Substitutions in a nanobody against a Moorena NACHT-associated protein

The surface this nanobody covers combines helical segments with loops, one of which offers exposed backbone, two prolines and a pair of glutamates. It belongs to the NACHT N-terminal Helical domain-containing protein from Moorena, of which the sequence below may be a single domain.

Target sequence: MLDWLAVWGISSAGGYLAKEVIGPLAKEALEDYTKDFFKESIKDYTGLSDQNTQKKLFGKALKEFVALVERELEDAELSKQELKQYTKPLKQYIKNKSIKAILGSAFKYGCQHIDTETLTKTWIELKLLPLPEEFRWKYIARQYLKQVHTIIRESDQLRPIRDSQTLDAISPKGYATRSQKTLTLPQALSQTLT

Starting nanobody: QVQLVESGGALVQPGGSLRLSCAASGFKFRIIATRWYRQAPGKEREWVAGIMSEDGYTSYEDSVKGRFTISRDDARNTVYLQMNSLKPEDTAVYYCAADAYLPDNPFKWKRYWGQGTQVTVSS

Modelled complex:
Amino acid sequence: MLDWLAVWGISSAGGYLAKEVIGPLAKEALEDYTKDFFKESIKDYTGLSDQNTQKKLFGKALKEFVALVERELEDAELSKQELKQYTKPLKQYIKNKSIKAILGSAFKYGCQHIDTETLTKTWIELKLLPLPEEFRWKYIARQYLKQVHTIIRESDQLRPIRDSQTLDAISPKGYATRSQKTLTLPQALSQTLT
Amino acid sequence: QVQLVESGGALVQPGGSLRLSCAASGFKFRIIATRWYRQAPGKEREWVAGIMSEDGYTSYEDSVKGRFTISRDDARNTVYLQMNSLKPEDTAVYYCAADAYLPDNPFKWKRYWGQGTQVTVSS
């Protein structure tokens, strides 16, 4: 499964749960997973409609999310053997349609929070292995959002479609008085939709 | 009011055997799992073995596998650690821990610790 790192565009698994949970997904037909994940953000960026870009961003985001879950469990003093008990539950959790949509909503342009209440309720509704008292979905959600913002900033493939209000000020003949060399909405949108 | 009481720690020679006990009392909600940890001087506490209450599933740290056996007596609310073929590196304070559902939240658990019992393996 070393090839699954390349599928996800990551250099390392980042932890035990990441290896065991997201590694096997690389062999599945991922189009349904990534479609649900990016449903609310796909129109915010050029490049996000590309399936290879979706796979890489999906893998990076999932790695960060699972690493945060693992850290919360380790901070509650769970051993490696105790972490193993959360592998199957976490696989089931991240495949849930609502969870994919919530985690993917972090990619929306300007996103400031994700739905932590549904993260909590879904774990309970799926009747998954109970979590330690110290486990903090609110902390995970906040840190995950920060990591997604970093992933977006560092991506060579994503350019925000809604970058500036000054684009509408450009006359048919003139050039904008501000620097706009990084974004041209019609050109960028046409490239991502082909 | 919730208590875990370990007993059975002693000084023993290499190759010897001990049985540790962990007696639980005062728990109003089910215990999910009971575990043994140990801590040698100057080292971090490490997991040794665990038993799940629902199905009796047991698990062991690699260095004790085949030598230690965890078991449960539900009638006495007691979990045991049978330690055979003891080695000097097994010297530590052994702690019992129980994961039990919270009184007001059946979807989360809290870990409760005993006071520890000293095991010393020395010639």

All structures and outcomes described here come from computation and have not been checked in the laboratory. Numbering runs sequentially along each chain and follows no antibody scheme. Every substitution is in the nanobody, and each step is compared with the parent sequence, meaning the best design up to that point.

Step 1. In CDR3, Lys108 lies against target Glu133 and hydrogen-bonds to the backbone of target Phe135. Its neighbor Trp109 nestles against target Leu78, Pro130, Leu131 and Pro132, with hydrogen bonds to target Tyr86 and the loop backbone. What does swapping them, Lys108Trp+Trp109Lys, do? Result: Predicted affinity falls sharply, and no reliable bound arrangement emerges. The order of the aromatic and charged side chains appears to matter.

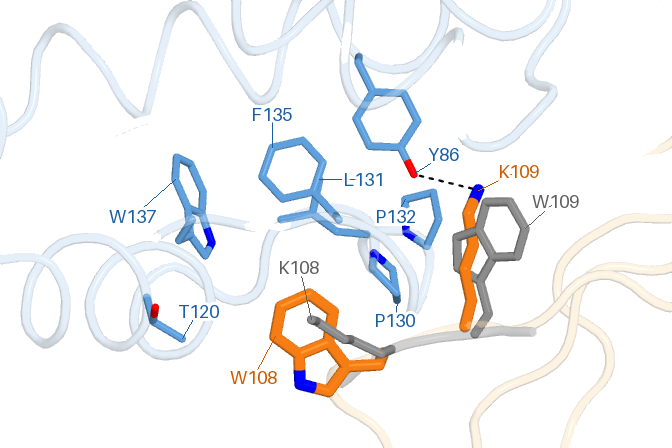
Lys108Trp+Trp109Lys near target Tyr86, Pro130 and Phe135, with old side chains gray, new ones orange and target residues blue. Throughout, dashed lines are the polar contacts of just the one model drawn; the text follows the consensus of the predictions, so the two can differ.

Step 2. Also in CDR3, Tyr101 rests on target Pro130, and Leu102 on target Glu133. How does Tyr101Leu+Leu102Lys fare? Result: Computed binding goes up greatly, and this becomes the parent sequence. Leu101 keeps the proline contact, while Lys102 adds a salt bridge to Glu133. Binder Lys110 now also meets that glutamate, and framework Tyr37 loses a hydrogen bond to the backbone of target Glu77. Either a better fit on the proline or the charge pair could be responsible.

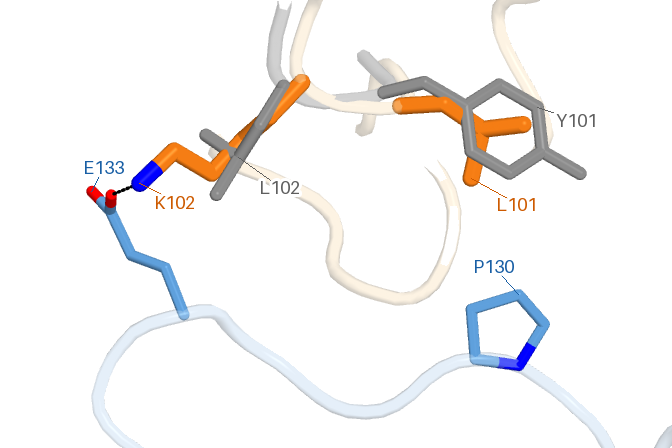
Tyr101Leu+Leu102Lys beside target Pro130 and Glu133.

Step 3. Phe107 in CDR3 touches Ile124 on a target helix. What happens with the smaller, more polar ring of Phe107His? Result: The substitution is predicted to be neutral, and the parent sequence stays. Histidine reaches the same isoleucine, suggesting that either ring serves.

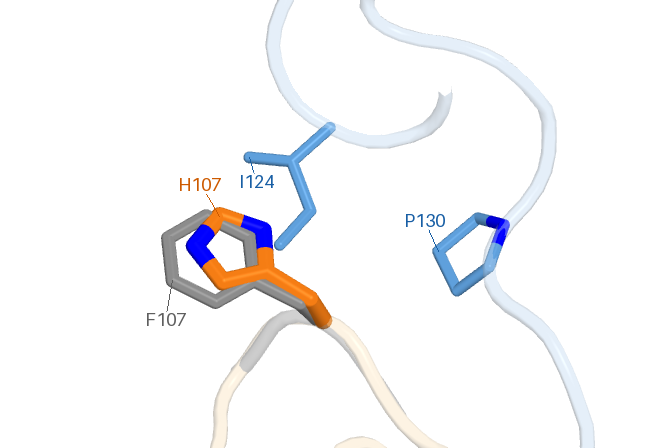
Phe107His with target Ile124 and Pro130.

Step 4. Lys108 still contacts target Glu133 and the backbone of target Phe135. Does Lys108Arg, which preserves the charge, make a difference? Result: Predicted affinity rises, and the substitution is carried forward. Arginine lies along target Leu131, Pro132, Glu133 and Phe135, hydrogen-bonding to the backbone of both Pro132 and Phe135. Its flat guanidinium group, with several donors, probably engages the loop's carbonyls more fully than lysine can.

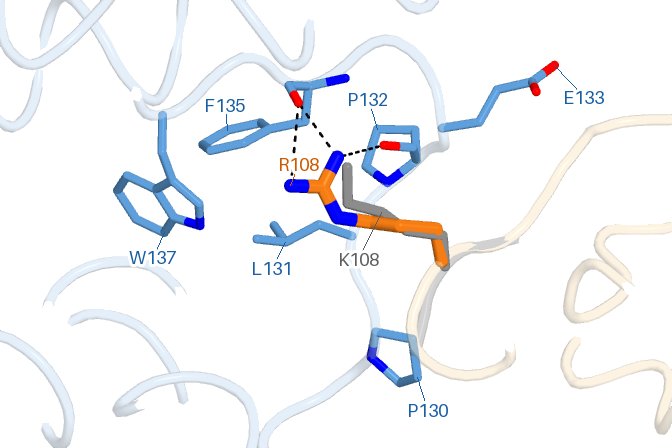
Lys108Arg beside the target loop from Pro130 to Phe135.

Step 5. Phe107 sits on target Ile124, while Trp109 spans target Leu78, Tyr86 and the proline-containing loop. What follows from Phe107Tyr+Trp109Arg? Result: The pair is strongly disfavored by the calculation. Tyr107 still meets Ile124. Arg109 retains much of the loop contact and a bond to Tyr86, but loses Leu78 and the hydrogen bond to the target's Pro130 backbone. Since position 107 tolerates histidine, losing the broad indole ring is the likelier cause, though this step does not isolate it.

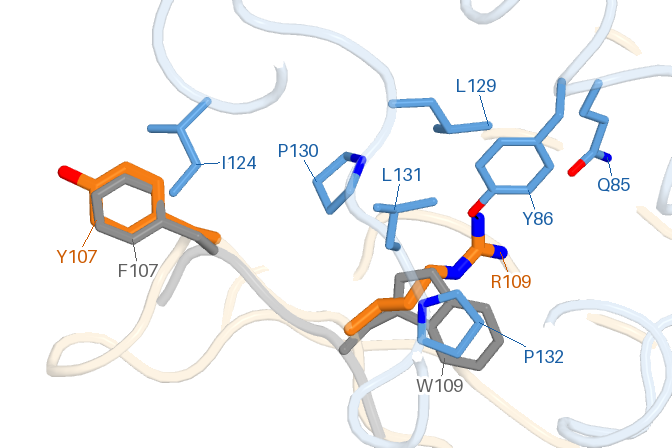
Phe107Tyr+Trp109Arg among target Tyr86, Ile124 and Pro130 to Pro132.

Step 6. Lys110 in CDR3 leans on target Glu133, and Phe107 on target Ile124. What is the effect of Phe107His+Lys110Arg? Result: Computed binding is about the same, so neither substitution is kept. His107 holds its contact and Arg110 forms a salt bridge with Glu133. However, binder Lys102 no longer packs against that glutamate, and framework Trp47 loses touch with target Ser79 and Glu82. The gains and losses may cancel.

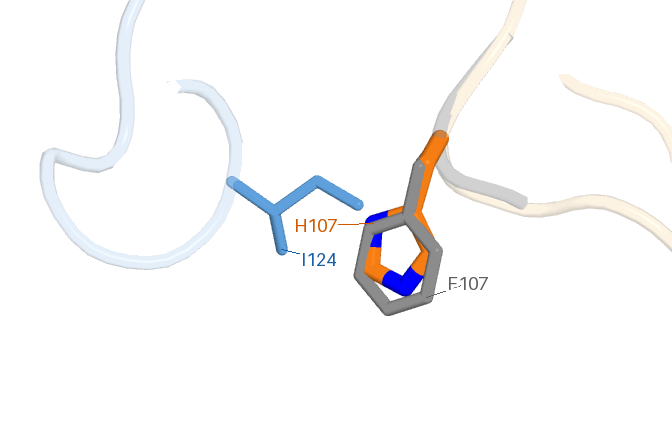
Phe107His next to target Ile124.

Step 7. Arg35 in CDR1 forms a salt bridge with target Glu82 and a hydrogen bond with target Gln85, while Lys102 pairs with target Glu133. How does Arg35Phe+Lys102Leu compare? Result: The predicted effect is positive, giving a new parent sequence. Both salt bridges disappear, but Phe35 and Leu102 lie against the same glutamates, and binder Arg108 gains a hydrogen bond to the Glu133 backbone. The charge pairs may barely have repaid the cost of shedding water. The return to Leu102 also hints that Leu101 matters in step 2.

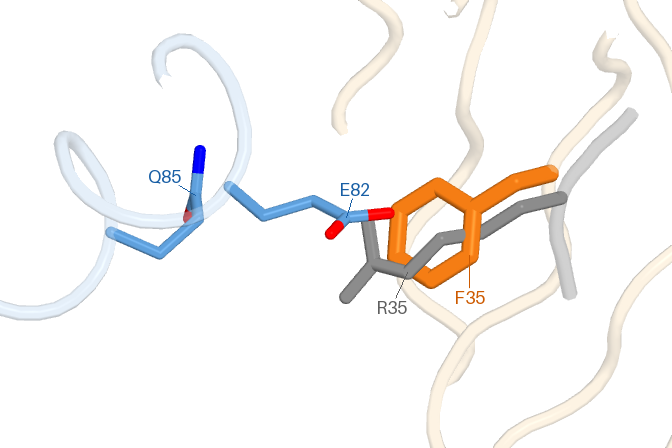
Arg35Phe with target Glu82 and Gln85.

Step 8. Phe35 now rests on target Glu82, and Arg108 bonds to the target's loop backbone. What does Phe35Asp+Arg108Asp bring? Result: Computed binding goes down steeply, with no dependable placement of the nanobody. The aspartates plausibly repel the nearby glutamates, and aspartate cannot donate the hydrogen bonds that arginine's side chain does.

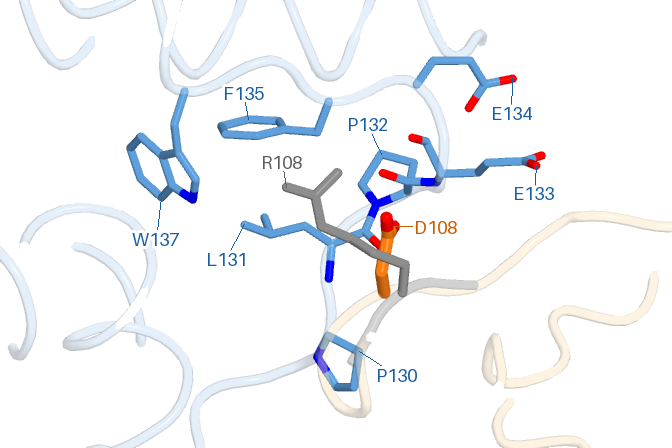
Arg108Asp, overlaid on the parent's pose, with target Pro130 to Phe135.

Step 9. In this parent sequence, Lys110 only grazes target Glu133. How does Lys110Tyr turn out? Result: The substitution is predicted to be deleterious. Tyrosine makes fuller contact with Glu133, so packing does not explain the decline. Lysine's positive charge may help near this acidic loop even without close contact.

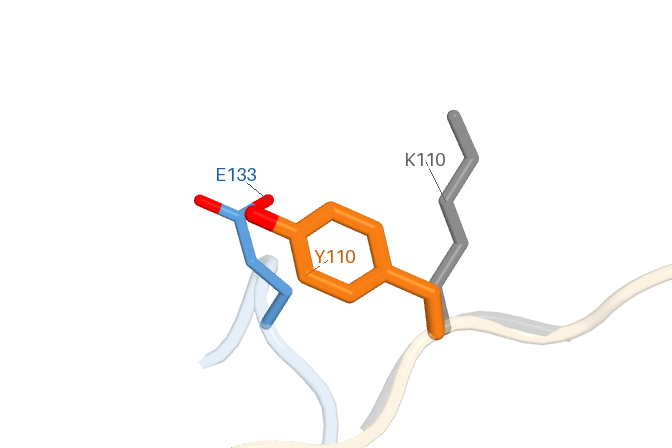
Lys110Tyr alongside target Glu133.

Step 10. Phe29 in CDR1 has no lasting contact with the target, whereas Arg111 in CDR3 forms a salt bridge with target Glu82. What comes of Phe29Ser+Arg111Leu? Result: The predicted effect is strongly negative, and the complex cannot be modelled with confidence. Leucine cannot supply the salt bridge, and serine might weaken the internal support of CDR1. Their shares cannot be separated.

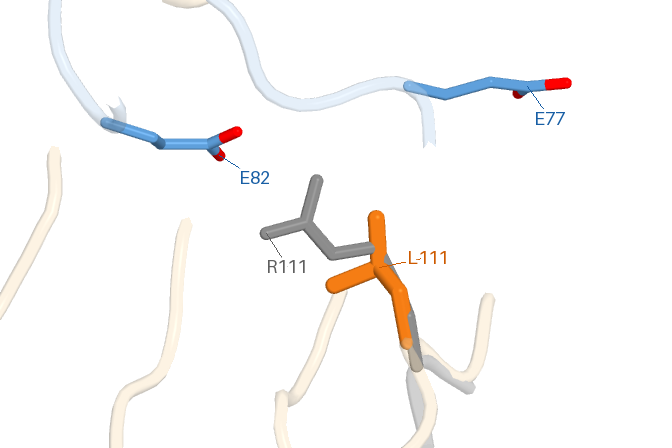
Arg111Leu, overlaid on the parent's pose, near target Glu77 and Glu82.

Step 11. Ile32 in CDR1 touches target Pro130, and Leu102 touches target Glu133. Where does Ile32Glu+Leu102Glu lead? Result: Predicted affinity falls. Glu32 stays on the proline, but Glu102 makes no persistent contact, and binder Arg108 loses its bond to the Glu133 backbone. Repulsion from the acidic loop is a reasonable explanation.

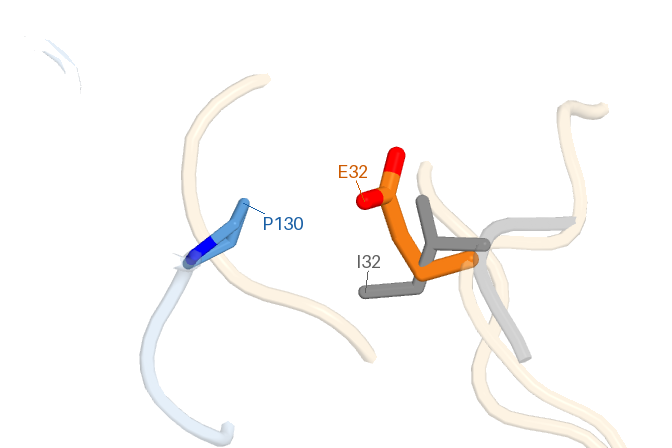
Ile32Glu beside target Pro130.

Step 12. Trp109 reaches target Leu78, Tyr86 and the loop around Pro130, while Arg111 pairs with target Glu82. What about Trp109Tyr+Arg111His? Result: The calculation disfavors this variant by a wide margin. Tyr109 keeps the loop packing and backbone pairing, but loses Leu78 and the hydrogen bonds to Tyr86 and Pro130. His111 scarcely reaches Glu82, which now lies close to the like charge of binder Asp99. Both replacements may be too short for their roles, and histidine is also mostly uncharged.

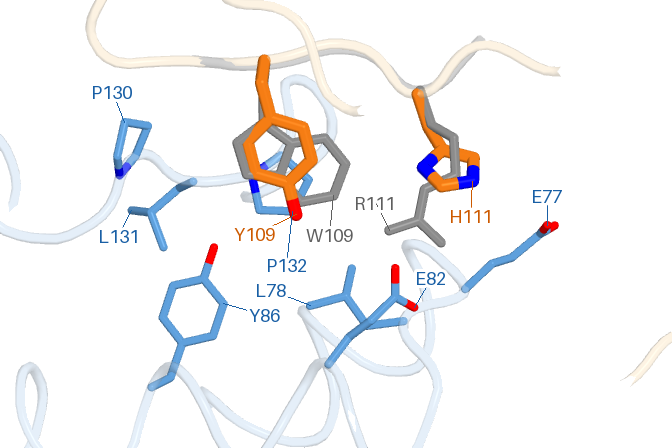
Trp109Tyr+Arg111His with target Leu78, Glu82, Tyr86 and Pro130.

Step 13. Phe35 lies against target Glu82, and Lys110 brushes target Glu133. What does Phe35Arg+Lys110Gly do? Result: Computed binding goes down. Arg35 regains its salt bridge and Gly110 hardly meets the target, while binder Arg108 loses its bond to the Glu133 backbone. This fits a preference for phenylalanine at 35, but glycine also removes a charge and may loosen CDR3.

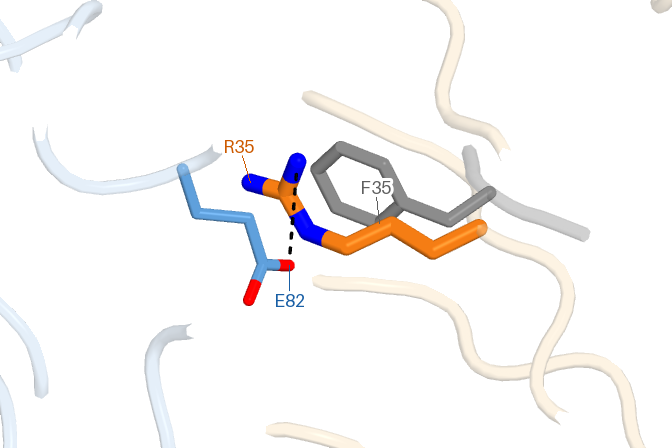
Phe35Arg next to target Glu82.

Step 14. Starting from the same contacts with target Glu82 and Glu133, how does Phe35Leu+Lys110Asn perform? Result: Here the predicted effect is negative. Leu35 and Asn110 each settle against their glutamate, while binder Trp47 loses target Ser79. The smaller surface at 35, the missing charge at 110, or both could account for it.

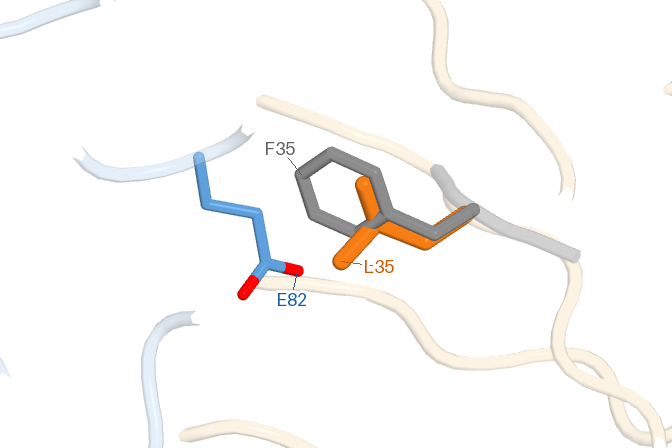
Phe35Leu next to target Glu82.

Step 15. Leu101 sits on target Pro130, and Arg108 engages target Leu131, Pro132, Glu133 and Phe135. What happens with Leu101Phe+Arg108Phe? Result: Predicted affinity falls a long way. Phe101 keeps the proline contact, but Phe108 touches only Glu133 and makes none of arginine's hydrogen bonds. Binder Ile32 loses Pro130, and binder Tyr37 and Trp47 lose target Glu82. The missing backbone bonds probably matter, and a bulkier ring at 101 may also shift the fit.

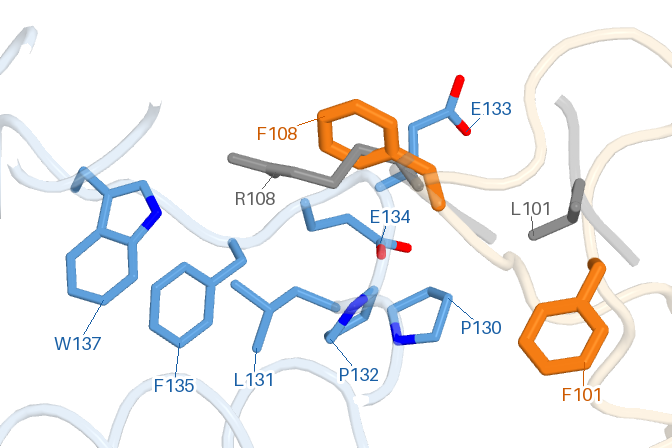
Leu101Phe+Arg108Phe along target Pro130 to Phe135.

Step 16. Arg108 bonds to the target's loop backbone, and Arg111 pairs with target Glu82. How does Arg108Gly+Arg111Ser compare? Result: The pair is predicted to be highly deleterious, and no trustworthy complex is obtained. These small residues presumably cannot replace either arginine's reach or charge.

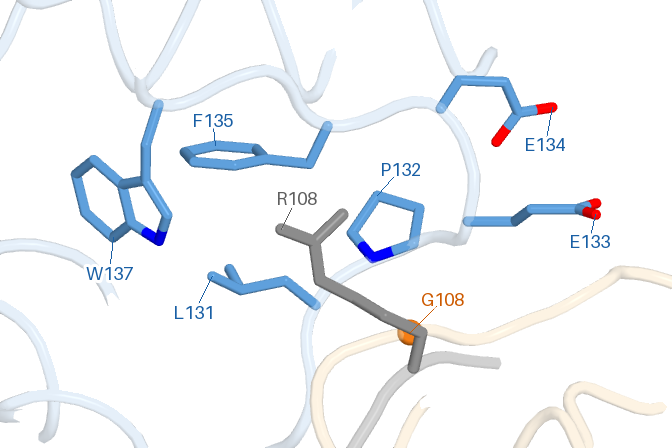
Arg108Gly, overlaid on the parent's pose, with target Leu131 to Phe135.

The best design overall is the parent sequence from step 7. It differs from the start by Arg35Phe+Tyr101Leu+Lys108Arg, with far better computed binding and a confidently predicted interface.

Final nanobody: QVQLVESGGALVQPGGSLRLSCAASGFKFRIIATFWYRQAPGKEREWVAGIMSEDGYTSYEDSVKGRFTISRDDARNTVYLQMNSLKPEDTAVYYCAADALLPDNPFRWKRYWGQGTQVTVSS

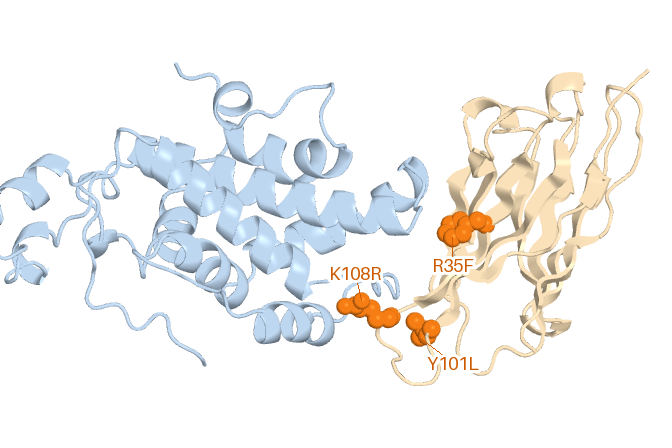
The whole final complex, with the target pale blue, the nanobody pale orange and the side chains of Arg35Phe+Tyr101Leu+Lys108Arg as orange spheres.

Against this target, the predictions favor an interface carried by CDR3. Tryptophan at 109 links target Leu78 and Tyr86 to the proline-containing loop, and arginine at 108 bonds to that loop's backbone. Arginine at 111 pairs with target Glu82. The evidence is most direct at 108, since 109 and 111 change only alongside other positions.

Around this core, the favored design uses nonpolar side chains: Ile32 and Leu101 on target Pro130, Leu102 on target Glu133, and Phe35 on target Glu82, supported by framework Tyr37 and Trp47. Position 107 accepts phenylalanine or histidine, and 110 appears to prefer a positive charge. The predictions argue against adding acidic residues near this glutamate-rich surface, replacing the central tryptophan or arginines, or assuming that an extra salt bridge is always a gain.